Researcher: The target is a CarD-like/TRCF RNAP-interacting domain-containing protein from unclassified Chloroflexota, possibly just one domain of it.

Target sequence: MTNKITIDLGDIYLVPNEKYDETHYHVVIVKSKDNWFLLVPLNSMEKLDHRLQDPACVLNPGEIPGLLKRKTQVTYKKSMLIKCNELLALIKSKDAKLITSTNGTTLEKIQQSITKSRKVPVEILDFYINNKMFA

Starting nanobody, numbered sequentially: QVQLQESGGGLVQAGGSLRLSCAASGSISSDTFLGWYRQAPGKQREFVAISQDGRNRYAGSVKGRFTISRDNAKNTVYLQMNSLEPEDTAVYYCNVVQGLPVYWGQGTQVTVSA

Modeller: All structures and changes in binding here are computed predictions, with no measurement to confirm them.

Researcher: In the first trial, is the V97M version a better binder than the starting design, our initial template?

Modeller: No, it is predicted to be far poorer. The binder's Val97, in CDR3, rests against the target's Thr115 and Ile129. With methionine, no reliable bound structure emerges. The longer side chain may not fit against these helical residues.

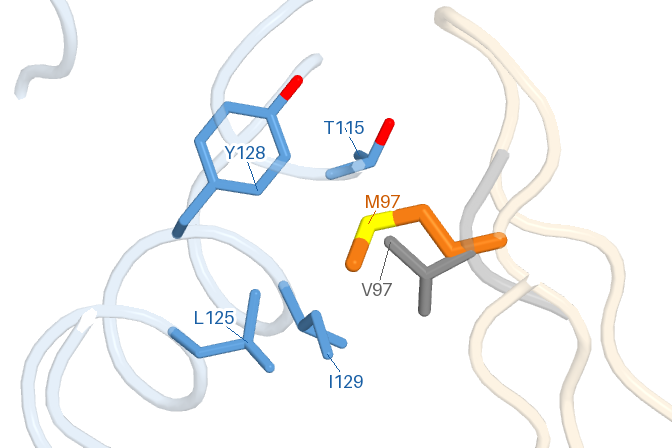
V97M near target Thr115 and Ile129, with the old side chain gray, the new one orange and target residues blue. In every panel, a dashed line is a polar contact in that particular model; the text goes by what most predictions agree on, which may be fewer bonds.

Researcher: Which direction does binding move with F33L/D53A?

Modeller: Upward in the prediction, so this becomes the template. In CDR1, Phe33 lies against the target's Thr115 and Leu125, while Leu33 meets Thr115 and Ile129. In CDR2, Asp53 gives up a salt bridge to target Arg118, but Ala53 contacts Lys116 and hydrogen-bonds to Arg118 through its own backbone. The binder's Ile50 and Gln52 gain packing, while Val97 and Leu100 lose some. Smaller side chains may let CDR2 settle closer, though neither replacement can be credited alone.

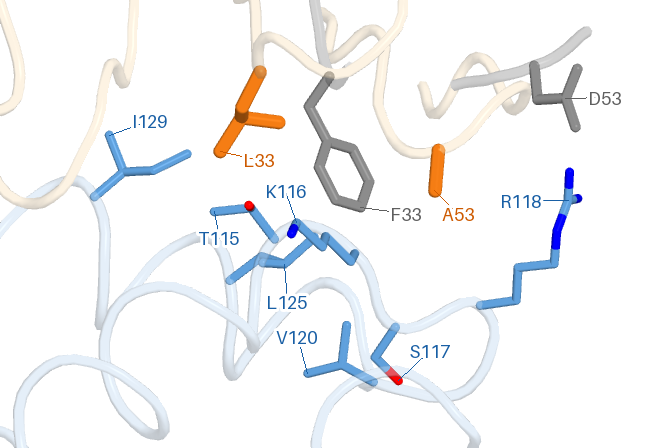
F33L/D53A with target Thr115, Lys116, Arg118, Leu125 and Ile129.

Researcher: Does R55L make this a better binder?

Modeller: Yes, the modelling says it does, and the template takes it on. Arg55 in CDR2 hydrogen-bonds to the backbone of target Arg118, whereas leucine packs against that residue. Binder Ile50 also gains contact with target Leu125, and binder Leu100 with Phe134. Leucine plausibly suits the hydrocarbon stem of Arg118 and removes a positive charge beside it.

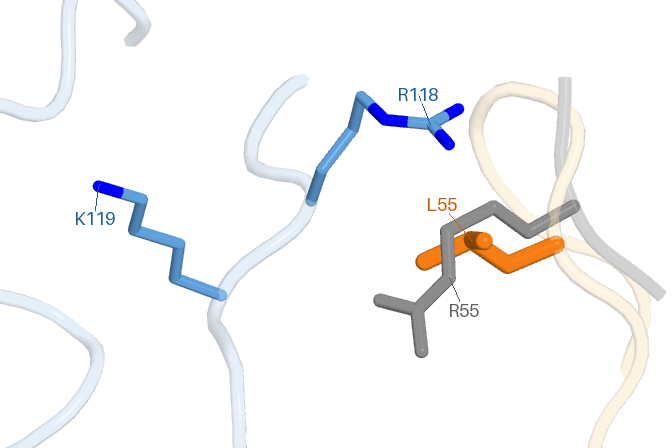
R55L beside target Arg118 and Lys119.

Researcher: Does L33V/L55W make the binder stick better?

Modeller: No, it makes predicted binding much worse. In the template, Leu33 spans the target's Thr115, Tyr128 and Ile129, but the shorter valine reaches only Thr115. Trp55 still lies against target Arg118. Binder Gln52 loses its packing on Thr115, and gains elsewhere, including a hydrogen bond from framework Arg45 to target Asn130, do not compensate. Underfilling at 33 is a possible cause, as is the bulk at 55.

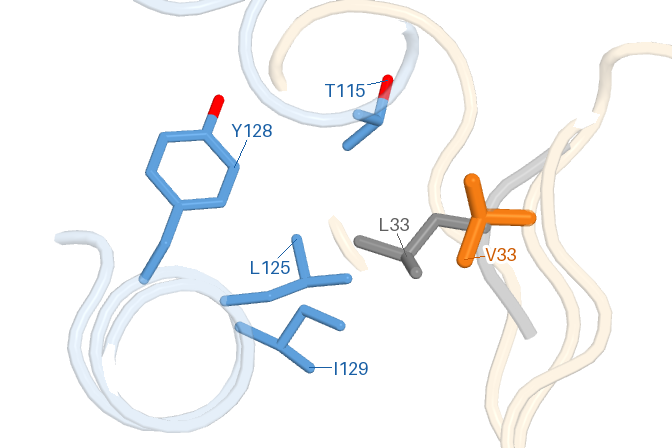
L33V with target Thr115, Tyr128 and Ile129.

Researcher: Is it true that R57S/G99L binds more poorly than the template?

Modeller: Yes, far more poorly by prediction, with no dependable placement on the target. Arg57 in CDR2 hydrogen-bonds to the backbone of target Val120 and leans on Val122, and serine is probably too short for that. Gly99 in CDR3 only grazes target Gln112 and Tyr128, but leucine could crowd them or restrict the loop. Either replacement might be responsible.

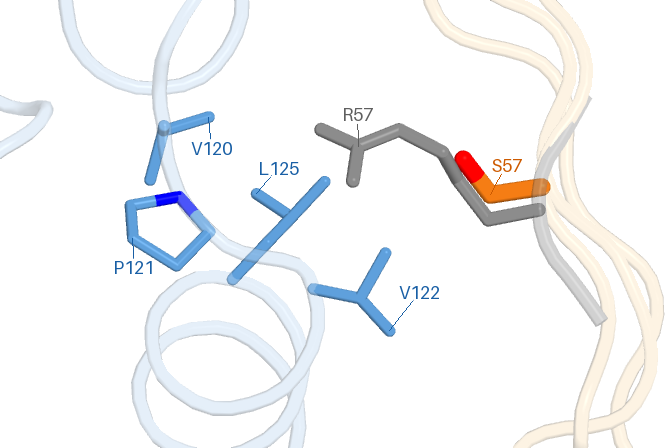
R57S near target Val120 and Val122.

Researcher: Is it correct to say that L33I/L55Y outperforms the template?

Modeller: Incorrect; it is expected to underperform by a wide margin. Ile33 keeps target Thr115 but trades Tyr128 and Ile129 for Leu125. Tyr55 retains packing against target Arg118 and adds a hydrogen bond to it. However, the binder's Ala53 loses its backbone bond to Arg118, and its Ile50 and Gln52 lose packing. Earlier branching at 33 or a ring at 55 may shift CDR2.

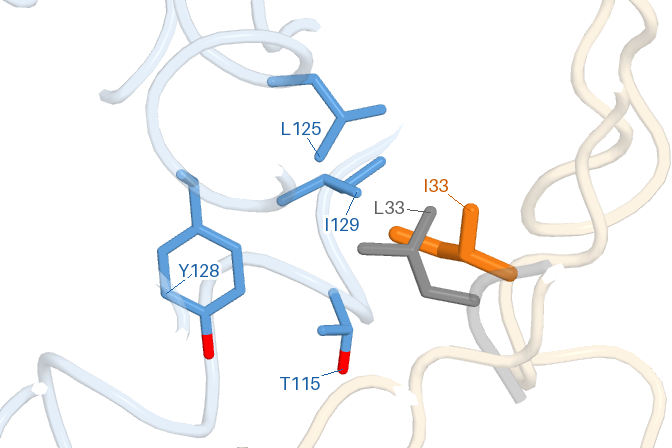
L33I with target Thr115, Leu125, Tyr128 and Ile129.

Researcher: Is the L55Y/L100D version a better binder?

Modeller: No, it is modelled as much poorer, and no convincing complex forms. Leu100 in CDR3 normally nestles among the target's Glu108, Gln111, Gln112 and Phe134. Aspartate would remove that hydrophobic surface and bring a negative charge near Glu108. Tyrosine also displaces the leucine that lies against target Arg118, so the blame cannot be assigned.

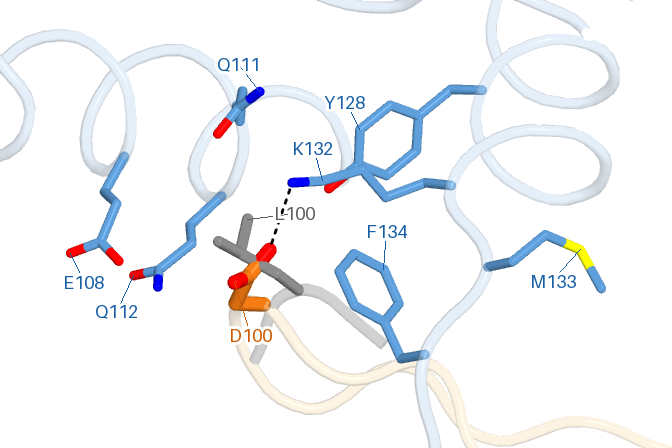
L100D among target Glu108, Gln111, Gln112 and Phe134.

Researcher: Which way does binding move with L55V/N95G?

Modeller: Sharply downward in the prediction, again without a trustworthy bound structure. Valine has less reach than Leu55 for covering target Arg118. Asn95, at the base of CDR3, only brushes target Ile129, so its contacts explain little. Glycine there might loosen the loop's support.

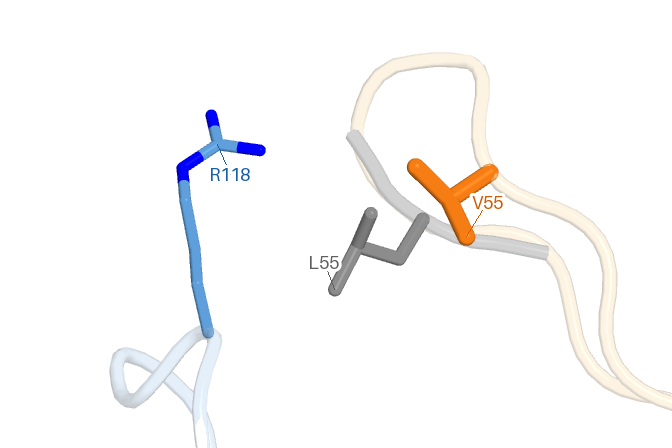
L55V beside target Arg118.

Researcher: Does P101N make this a better binder?

Modeller: No, predicted binding is essentially no different, and the template stays. Pro101 in CDR3 has no lasting contact with the target, and asparagine just skims Phe134 and Ala135 at the target's C-terminal end. The proline's rigidity appears dispensable.

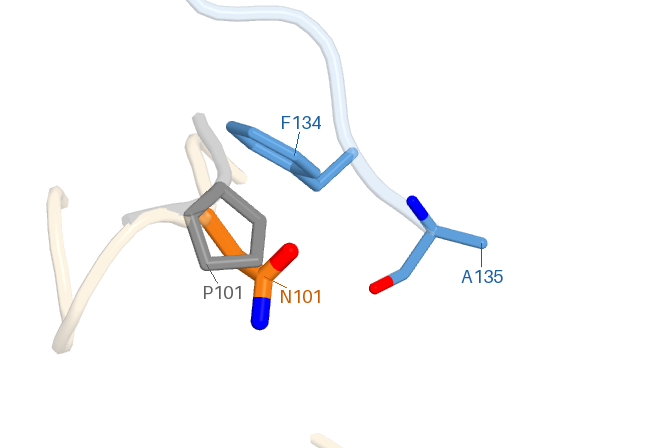
P101N near target Phe134 and Ala135.

Researcher: Does A53I/L55Q make the binder stick better?

Modeller: No, computed binding stays roughly where it was, so neither is kept. Ile53 loses alanine's backbone hydrogen bond to target Arg118, while Gln55 swaps leucine's packing for a hydrogen bond to that arginine's backbone. Binder Val97 gains packing, while Gln52 and Leu100 lose some. The gains and losses may simply cancel.

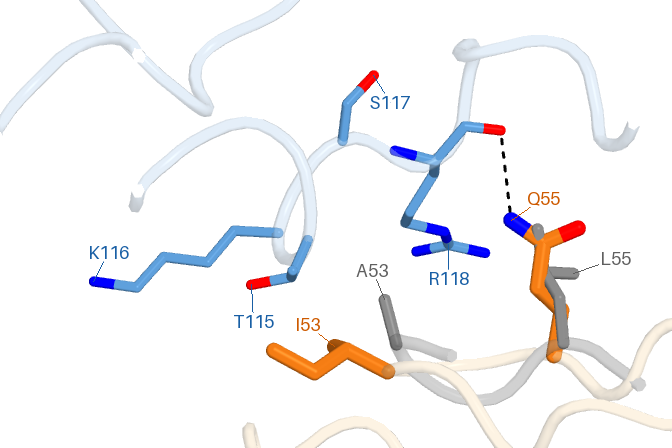
A53I/L55Q near target Lys116, Ser117 and Arg118.

Researcher: Is it true that D31I/P101W binds more poorly than the template?

Modeller: No, it is predicted to bind more strongly, and it becomes the template. Asp31 in CDR1 makes glancing contact with target Thr115, and isoleucine makes no persistent contact. Its neighbour Thr32, however, gains a hydrogen bond to Thr115, and binder Ala53 now packs against target Arg118. Trp101 reaches target Ala135, which proline does not. The benefit could come from that contact or from a resettled CDR1.

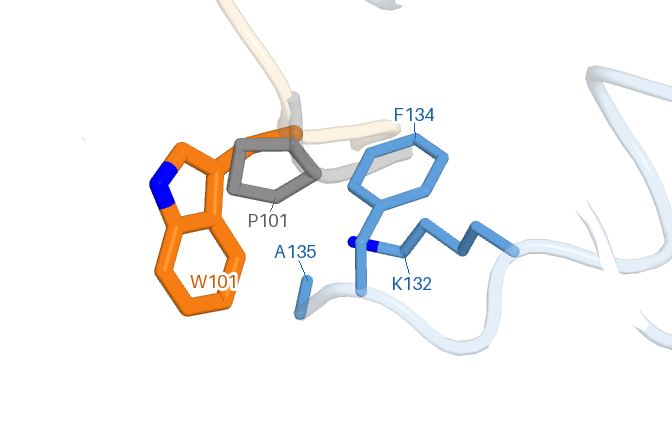
P101W with target Lys132, Phe134 and Ala135.

Researcher: Is it correct that W101D outperforms this template?

Modeller: Incorrect; predicted performance is on par, and tryptophan stays. Aspartate gives up the contact with target Ala135 at no apparent cost. That suggests the ring contributes little, and hints that D31I matters more in the previous pair.

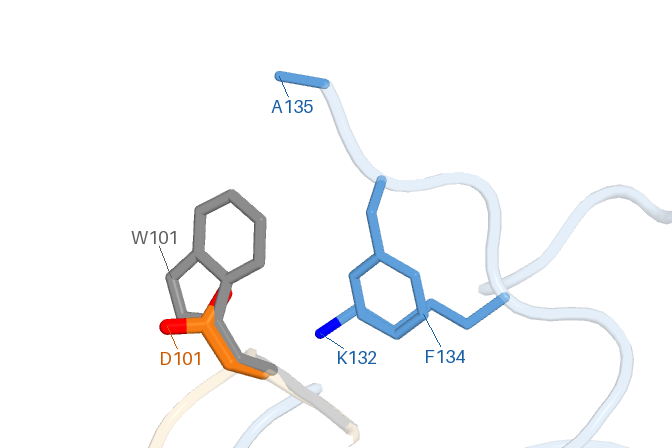
W101D near target Lys132, Phe134 and Ala135.

Researcher: Is the W101V version a better binder?

Modeller: No, the two are modelled as on par, and the template is unchanged. Valine also loses target Ala135. Binder Leu33 shifts from target Leu125 to Tyr128, and binder Ala53 and Val97 shed some packing. Position 101 seems to tolerate very different side chains, probably because it sits at the rim of the interface.

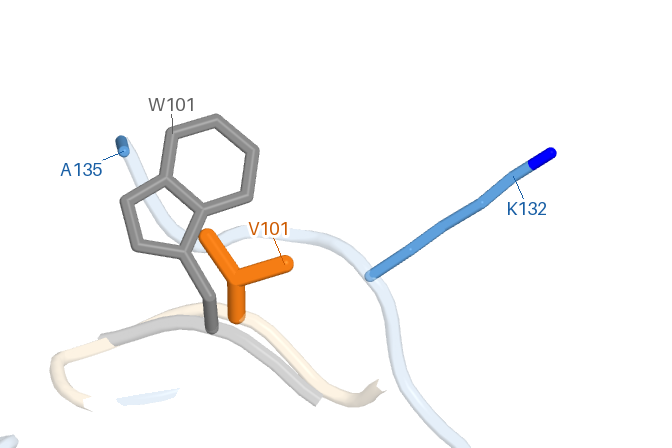
W101V near target Lys132 and Ala135.

Researcher: Which direction does binding move with G54R?

Modeller: Nowhere; the prediction stays flat, so glycine remains. Both residues at this CDR2 position make only marginal contact with target Arg118, and binder Leu100 slips off target Phe134. The new arginine presumably points toward solvent.

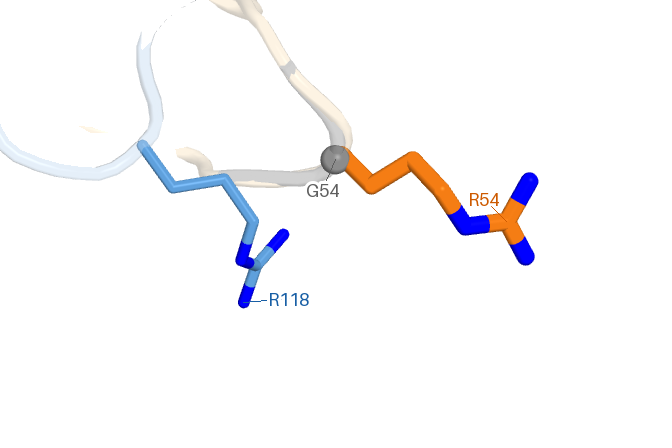
G54R beside target Arg118.

Researcher: Does V102E make this a better binder?

Modeller: No, a far worse one by prediction. Val102 in CDR3 sits against the target's Ile129 and Lys132. Glutamate merely brushes Ile129, Asn130 and Asn131, forming no salt bridge with the lysine. Binder Leu33, Ala53 and Val97 lose packing too. This spot apparently needs a nonpolar side chain against the isoleucine and the lysine's stem.

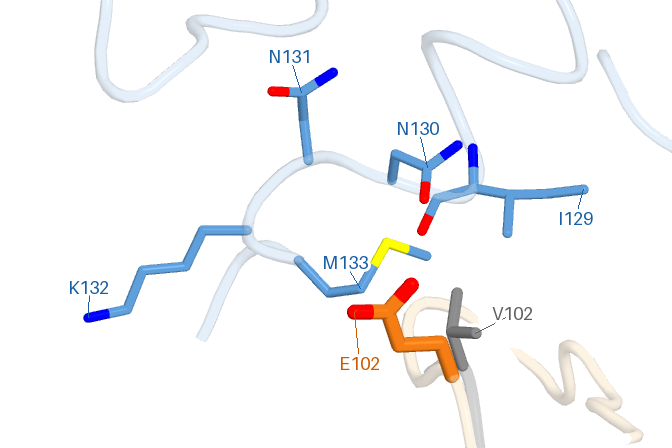
V102E with target Ile129, Asn130, Asn131 and Lys132.

Researcher: Which design is best overall?

Modeller: The one carrying D31I/F33L/D53A/R55L/P101W, which is predicted to bind far better than the start, with a confidently modelled interface.

Final sequence: QVQLQESGGGLVQAGGSLRLSCAASGSISSITLLGWYRQAPGKQREFVAISQAGLNRYAGSVKGRFTISRDNAKNTVYLQMNSLEPEDTAVYYCNVVQGLWVYWGQGTQVTVSA

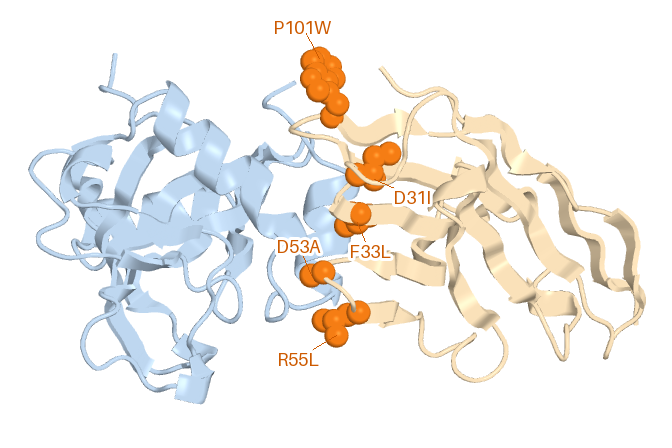
The final complex, with the target pale blue, the binder pale orange and side chains that differ from the start as orange spheres.

Researcher: What does this target want from a binder?

Modeller: The predictions favor compact hydrophobic side chains over the target's Thr115, Leu125 and Ile129, supplied by the binder's Leu33, Ile50 and Val97. Binder Leu100 and Val102 extend that cover to target Phe134 and Lys132. Around target Arg118, they favor leucine over arginine at binder position 55, and accept alanine at 53 despite the lost salt bridge.

Hydrogen bonds surround this core, from binder Thr32 to target Thr115, Tyr37 to Asp126, and Gln52 and Arg57 to the target's backbone. Framework Phe47 and Trp104 add packing on target Val122 and Ile129, though neither is varied here. Binder positions 54 and 101 look permissive.

The clearest things to avoid are methionine at 97 and glutamate at 102. The predictions also disfavor valine or isoleucine at 33, aromatics or valine at 55, serine at 57, glycine at 95, leucine at 99 and aspartate at 100, but that evidence comes only from paired replacements.